Redesigning a nanobody against galactosyldiacylglycerol synthase

The starting design is a nanobody whose three binding loops, CDR1 to CDR3, sit against helices, a strand and a loop of a galactosyldiacylglycerol synthase from Betaproteobacteria. All structures and binding outcomes here are computer predictions, not measurements.

Target sequence, possibly one domain of the protein: MITLKDKSTNRWLGQISYAQLKFLNDELLAEHKDDQDYKIDRDALDTLKARGADLHLAAILDKAMGDKEEIAFYWIKS

Starting binder: EVQLVESGGGLVQPGGSLRLSCAASGFTFSIYYMSWVRQAPGKGLEWIGVIKTRGRTKYNPSLKSLVTISRDNSKNTLYLQMNSLRAEDTATYYCARIKLLLDLSSLDGLDIWGQGTTVTVSS

This is the structural model for those sequences.
Amino acid sequence: MITLKDKSTNRWLGQISYAQLKFLNDELLAEHKDDQDYKIDRDALDTLKARGADLHLAAILDKAMGDKEEIAFYWIKS
Amino acid sequence: EVQLVESGGGLVQPGGSLRLSCAASGFTFSIYYMSWVRQAPGKGLEWIGVIKTRGRTKYNPSLKSLVTISRDNSKNTLYLQMNSLRAEDTATYYCARIKLLLDLSSLDGLDIWGQGTTVTVSS
Repeated sequence: MITLKDKSTNRWLGQISYAQLKFLNDELLAEHKDDQDYKIDRDALDTLKARGADLHLAAILDKAMGDKEEIAFYWIKS
Repeated sequence: EVQLVESGGGLVQPGGSLRLSCAASGFTFSIYYMSWVRQAPGKGLEWIGVIKTRGRTKYNPSLKSLVTISRDNSKNTLYLQMNSLRAEDTATYYCARIKLLLDLSSLDGLDIWGQGTTVTVSS
């Protein structure tokens, strides 16, 4: 399983599958990049949803962003 | 078939203005960020800017005062307005589709390119 954490607070945001992580990487990063950190704004989150983010992944990111204009988060294997 | 087709290039005098269009087909235009890139004769590619799905833009700082990118999602069309053109703005101008949402100023995130339209700024 993959655990998402807030980059600034290290707060637990949720767990996602390897398939959901692959979706994030395919939409956000070039294949040659090996980043575990993401910074997305509201436009990017809305675009991910429109491009097929599943409901579980979308709910985790929505809750993490709340009323903010952007979030920074990272993932670890668990 | 996914296509991007630029138009509006041509000859323009120094100090003039020109508006380029990019017609998109074969994909859902409204959910993709779009970019303009140019290449002067004998030079490398130069990123001009990006427009997000709801119209927010970011520009190459060296070109920011010369260009405006806009889009009309109902017409599947991307635009580049250029003002106060100079001889050094002579180039082939390309529209491109951005696949990757975090590398907006990088050319690595561009997956579909048009064939380009040539702008010549000359007396």

Numbering runs sequentially along each chain, not by an antibody scheme. In CDR1, Ile31 and Tyr32 meet the target helix carrying Ala50 and Arg51. In CDR2, Lys52 and Arg54 form salt bridges with target Asp41 and Asp46. CDR3 lays Leu100, Leu101 and Leu102 around target Leu28, and the latter two make backbone hydrogen bonds to the target.

Trial 1 makes the CDR1 changes Ile31Tyr and Tyr32Arg, and computed binding goes down. The original residues rest against target Ala50 and Arg51, whereas the variant cannot be placed reliably. A new positive charge beside target Arg51 may be unwelcome.

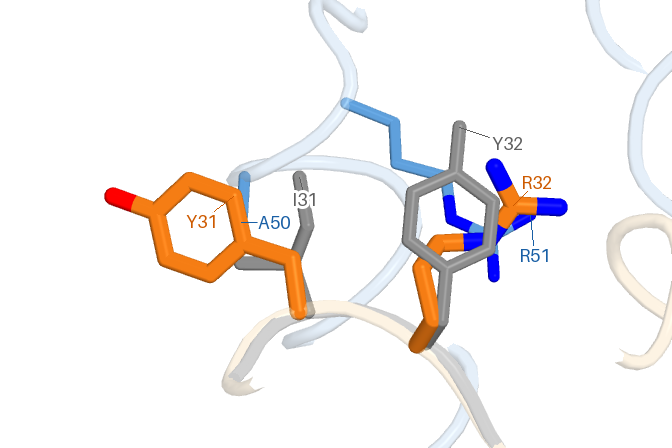
Ile31Tyr and Tyr32Arg are overlaid on the parent pose, with old side chains gray, new ones orange, and target Ala50 and Arg51 blue. Here and below, any dashes link polar atoms that lie close in one sampled model; the description keeps to bonds found in a majority of the models.

Trial 2, Tyr33His with Leu101Lys, is predicted to be deleterious. Binder Tyr33 originally hydrogen-bonds to the backbone of target Ala44, while Leu101 nestles among target Leu28, Ala44, Thr47 and Leu48. The new pose is uncertain, but burying lysine in that largely nonpolar patch is probably costly.

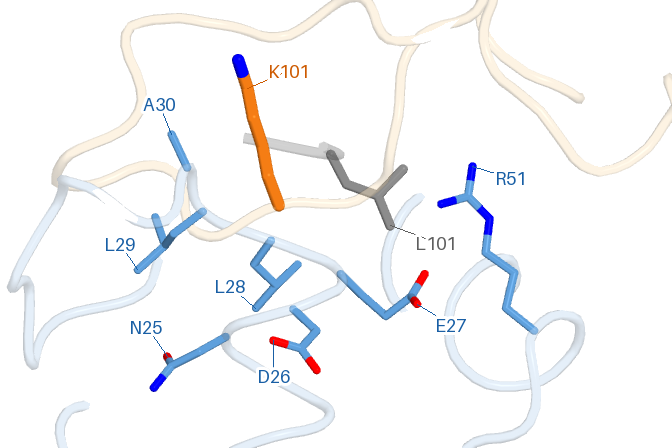
Leu101Lys is overlaid on the parent pose near target Glu27 and Leu28.

Trial 3 combines Tyr32Asn and Tyr33Ile and is inferior by the score. CDR1 gives up the tyrosines that touch target Arg51 and Ala44, and no dependable pose emerges to show which loss matters.

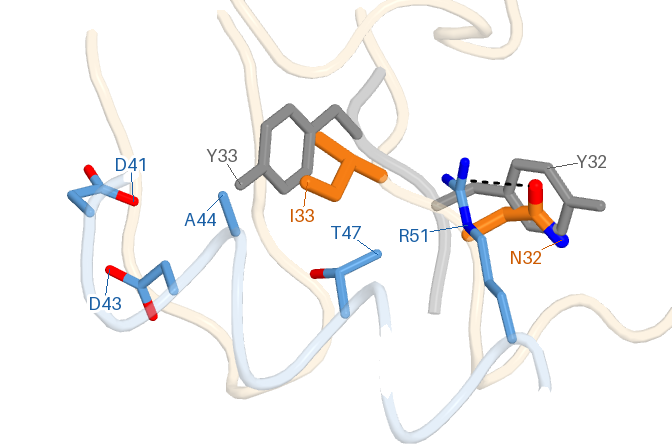
Tyr32Asn and Tyr33Ile appear with target Ala44, Thr47 and Arg51.

Trial 4 brings Leu100Met and Asp103Asn into CDR3, and the modelled interface improves. Methionine covers target Leu28, Leu29 and Ala30 as leucine does, while Asn103 forfeits a salt bridge to target Lys33. Binder Thr53 gains a hydrogen bond to target Thr47, and Leu101 leaves target Ala44. These exchanges do not clearly explain the gain. The variant becomes the parent sequence, the best so far and the base for further changes.

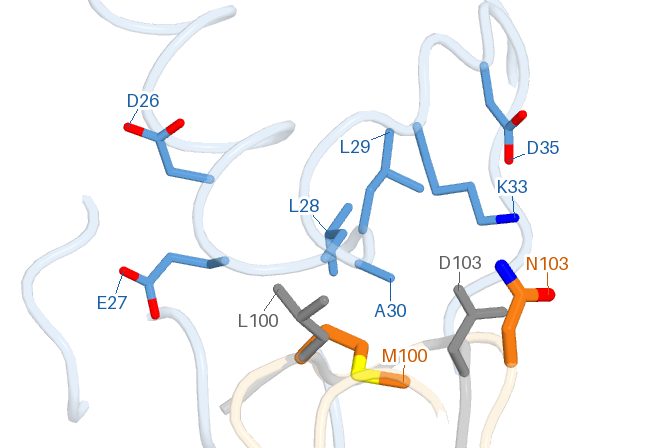
Leu100Met and Asp103Asn appear with target Leu28, Leu29, Ala30 and Lys33.

Trial 5, Thr53Asp with Arg54Asn, is predicted to destabilize the complex greatly. In the parent's CDR2, Thr53 hydrogen-bonds to target Asp43 and Thr47, and Arg54 pairs with target Asp46. The variant has no trustworthy pose; adding an acid while removing a base plausibly makes this acidic surface repel the loop.

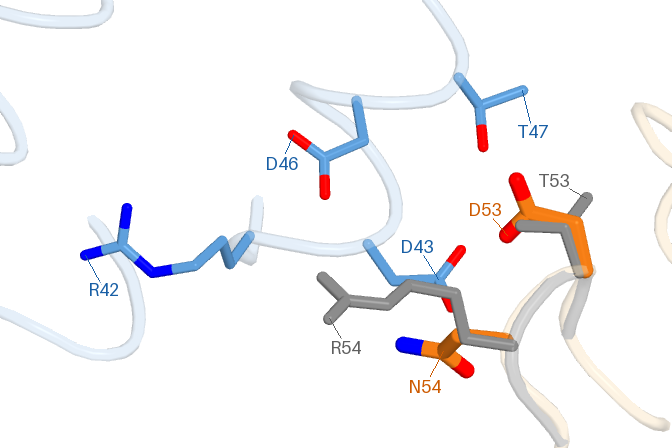
Thr53Asp and Arg54Asn are overlaid on the parent pose near target Asp43, Asp46 and Thr47.

Trial 6 introduces Lys58Glu and Met100Asn, and computed binding goes up sharply. Position 58 in CDR2 has no lasting target contact before or after. Asn100 stays against target Leu29 and Ala30 but leaves Leu28, and binder Ile31 adds packing against target Arg51. The contacts do not explain so large a gain, though position 100 evidently need not be hydrophobic. Both changes join the parent sequence.

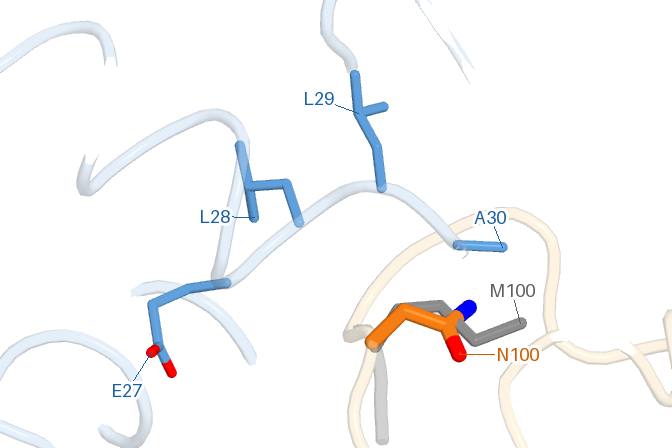
Met100Asn is shown with target Leu28, Leu29 and Ala30.

Trial 7, Ile31Asn with Leu101Val, is far inferior by the score. Asn31 loses target Ala50 and the backbone hydrogen bond to target Arg51. Val101 keeps its backbone bonds but touches target Ala44 in place of Leu48. Poorer nonpolar packing at either site may be responsible.

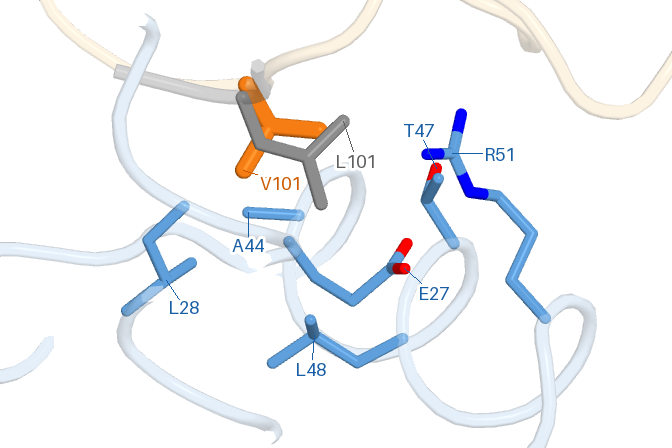
Leu101Val is shown with target Leu28, Ala44, Thr47 and Leu48.

With Tyr32Trp and Arg54Glu in trial 8, the modelled interface deteriorates. Tryptophan still leans on target Arg51, but Glu54 puts a negative charge beside target Asp43, where Arg54 makes a backbone hydrogen bond. Repulsion is a likely contributor, and binder Ile31, Tyr33 and Thr53 also lose hydrogen bonds.

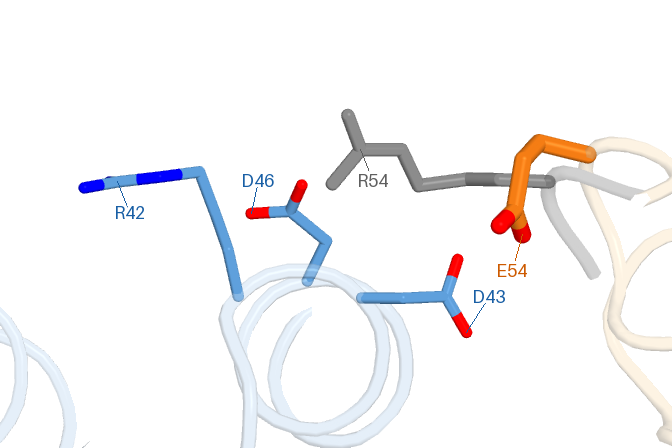
Arg54Glu appears with target Arg42, Asp43 and Asp46.

Trial 9 pairs Tyr32Gln with Gly109Met and is predicted to be strongly deleterious. Glutamine replaces ring packing against target Arg51 with a hydrogen bond, while position 109 in CDR3 still only grazes target Ala30. Binder Ile31 loses target Ala50, and binder Lys99 its backbone bond to target Arg51. Either the missing ring or the added bulk could disturb the fit.

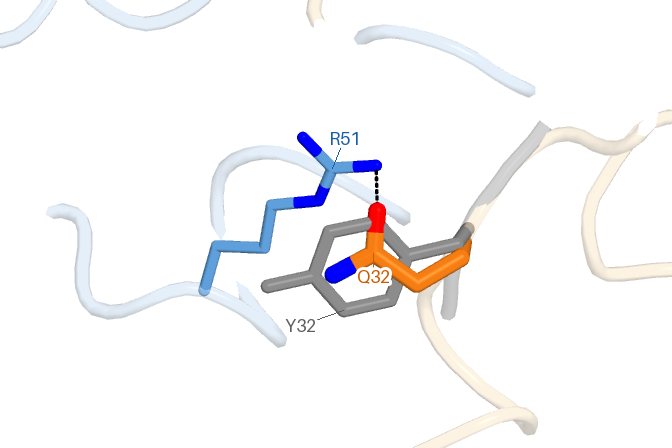
Tyr32Gln is shown with target Arg51.

In trial 10, Ile31Arg and Gly109Ala send computed binding down. Arg31 holds on to target Arg51 but not Ala50, and Ala109 loses glycine's faint touch on target Ala30. A new hydrogen bond from binder Asn100 to the backbone of target Leu29 apparently does not compensate.

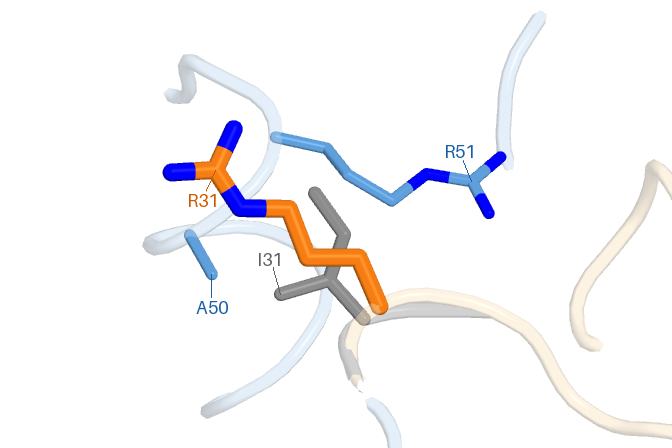
Ile31Arg appears with target Ala50 and Arg51.

Trial 11, Thr53Arg with Arg54His, is predicted to destabilize the complex. Arg53 keeps a hydrogen bond to target Thr47 but not to Asp43, which His54 merely brushes. That looser hold, and the lost bond from binder Ile31 to target Arg51, may outweigh new bonds from binder Asn100 to the target backbone.

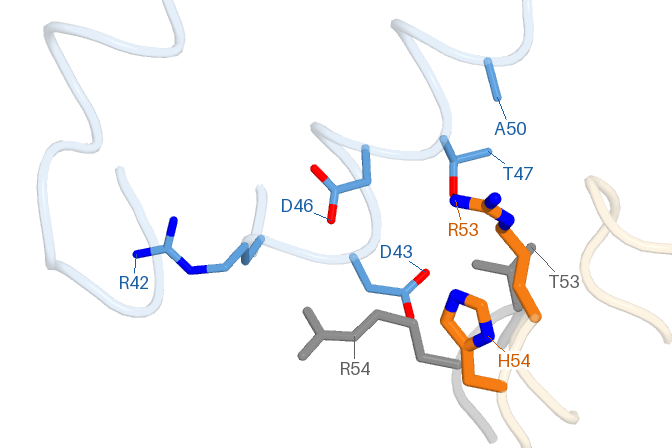
Thr53Arg and Arg54His appear with target Asp43, Asp46 and Thr47.

Trial 12 makes Arg54Asn and Ile98Arg and is superior by the score. Asn54 hydrogen-bonds to target Asp43 in place of arginine's backbone bond, while position 98 in CDR3 still only skims target Arg51. Binder Tyr33 loses its bond to target Ala44. Neither change can be credited alone, but the result casts suspicion on Thr53Asp in trial 5. Both changes enter the parent sequence.

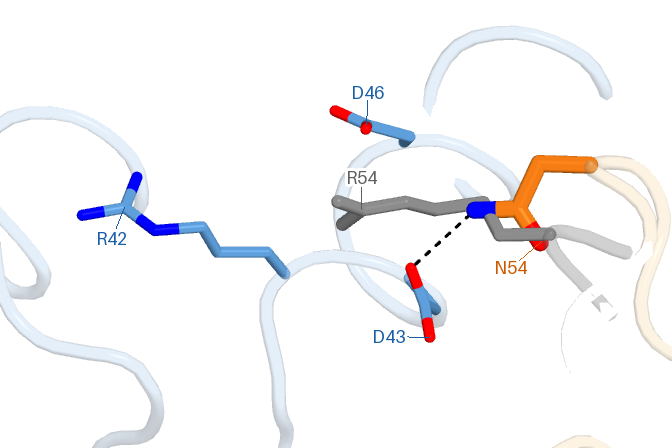
Arg54Asn is shown with target Arg42, Asp43 and Asp46.

With Asn54Arg and Asn100Gly in trial 13, computed binding goes down. Arg54 trades the hydrogen bond to target Asp43 for a salt bridge to Asp46, while Gly100 gives up packing against target Leu29 and Ala30 for glancing contacts. Glycine's missing side chain and extra flexibility may cost more than the salt bridge and other added contacts return.

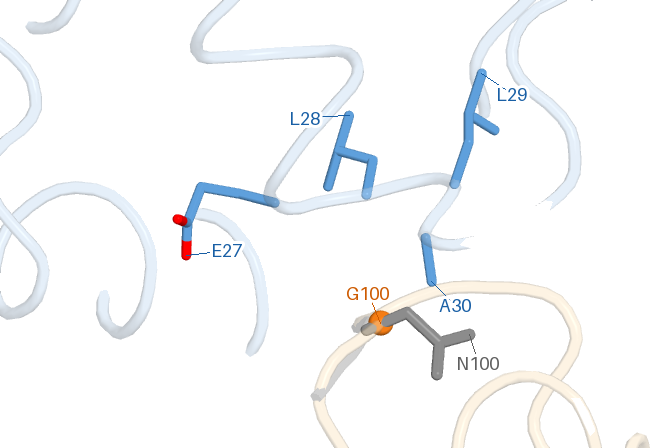
Asn100Gly appears with target Leu28, Leu29 and Ala30.

Trial 14 applies Lys52Ser and Leu102Val, and the modelled interface deteriorates severely. Serine hydrogen-bonds to target Asp43 but cannot reproduce lysine's salt bridges to target Asp41 and Asp43. Val102 spreads onto target Leu29 and Ala30, yet both it and binder Leu101 lose their backbone bonds to target Leu28. Either loss could account for the decline.

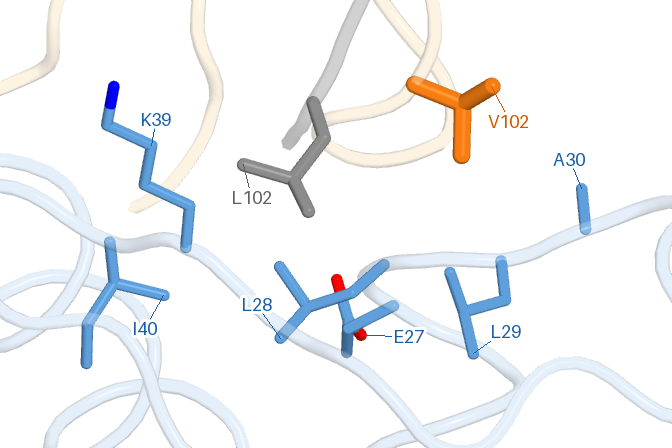
Leu102Val is shown with target Glu27, Leu28, Leu29 and Ala30.

Trial 15, Tyr33Lys with Arg56Lys, is far inferior by the score. Binder position 33 abandons packing against target Thr47 for a salt bridge to Asp43, while CDR2 positions 54 and 56 lose their bonds to that same aspartate. The new lysine seems to displace existing partners.

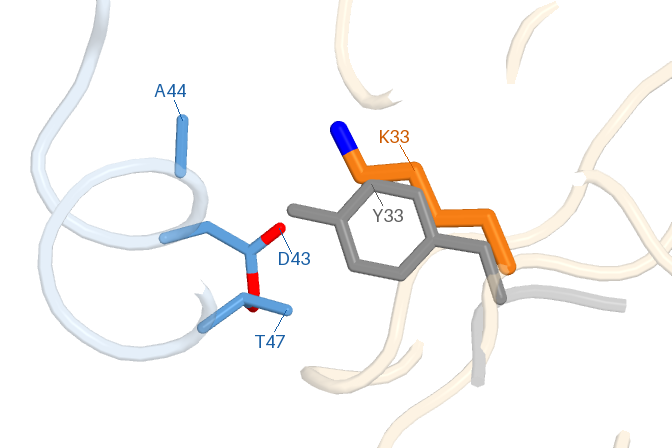
Tyr33Lys appears with target Asp43, Ala44 and Thr47.

Trial 16 combines Ile31Arg and Tyr33His and is predicted to be highly deleterious. Arg31 adds a hydrogen bond to the backbone of target Ala50, His33 still meets target Thr47, and CDR3 gains contacts. None of this explains the drop, although placing arginine against target Arg51 may carry an electrostatic cost.

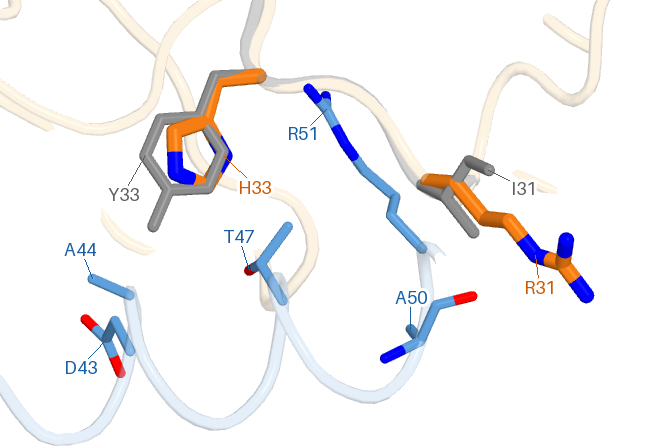
Ile31Arg and Tyr33His appear with target Thr47, Ala50 and Arg51.

With Leu102Val and Gly109Tyr in trial 17, computed binding goes down steeply. Tyr109 makes only faint contacts, and binder positions 101 and 102 again lose their backbone bonds to target Leu28. The repeat of trial 14's pattern suggests that valine, which branches close to the backbone, distorts this pairing.

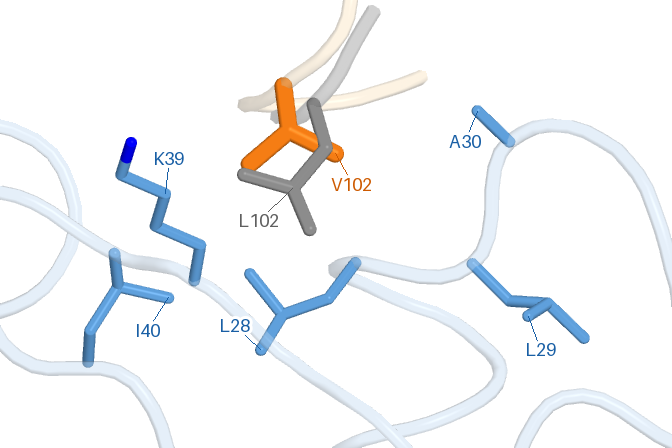
Leu102Val is shown with target Leu28, Lys39 and Ile40.

Trial 18, Lys52His with Lys99Leu, is predicted to destabilize the complex greatly. In CDR3, Leu99 preserves the backbone bond to target Arg51. His52, probably uncharged, hydrogen-bonds to target Asp43 but lacks the salt bridges to it and Asp41. Binder Arg56 picks up target Asp41, seemingly without making up the difference.

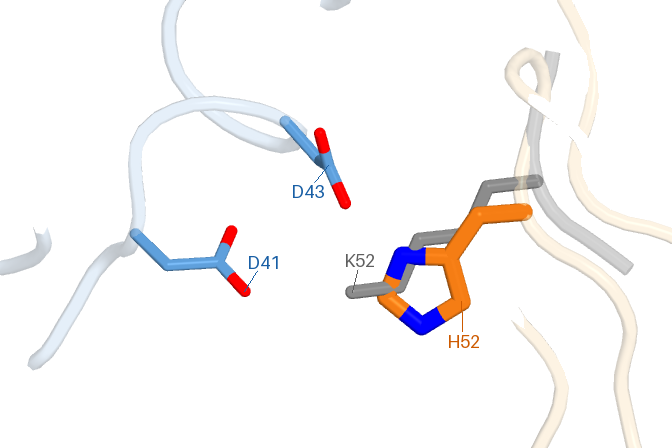
Lys52His appears with target Asp41 and Asp43.

The best design comes from trial 12 and carries Arg54Asn, Lys58Glu, Ile98Arg, Leu100Asn and Asp103Asn. It is far superior to the start by the score, and its interface is predicted with confidence.

Final binder: EVQLVESGGGLVQPGGSLRLSCAASGFTFSIYYMSWVRQAPGKGLEWIGVIKTNGRTEYNPSLKSLVTISRDNSKNTLYLQMNSLRAEDTATYYCARRKNLLNLSSLDGLDIWGQGTTVTVSS

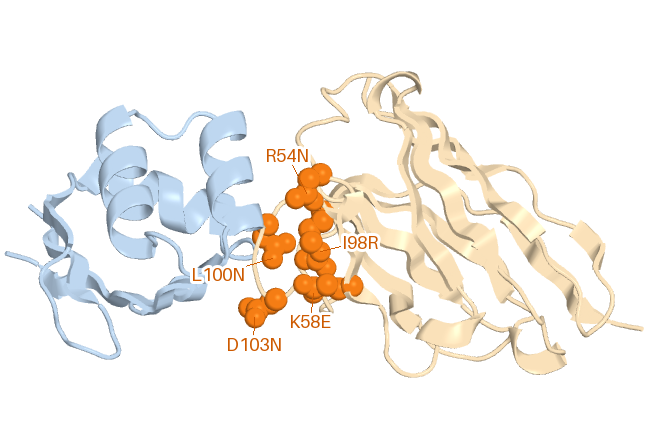
The final complex shows the target in pale blue and the binder in pale orange, with side chains that differ from the start as orange spheres.

The predictions favor a binder that holds three neighboring patches, though paired changes leave each individual preference an inference. At the target helix bearing Thr47 and Arg51, they favor nonpolar Ile31 and aromatic Tyr32 and Tyr33, backed by the backbone bond from Lys99. At target Asp41 and Asp43, they favor positive Lys52 and Arg56, with neutral Thr53 and Asn54 hydrogen-bonding to target Thr47 and Asp43. Around target Leu28, they favor leucines at binder positions 101 and 102 with their backbone pairing intact, and Asn100 against target Leu29 and Ala30.

They argue against acids at binder positions 53 and 54, arginine at 31 or 32, losing the tyrosine at 33 or the charge at 52, glycine at 100, lysine at 101, valine at 101 or 102, and enlarging Gly109. Preserving the existing packing, salt bridges and backbone pairing appears to count for more than collecting extra contacts.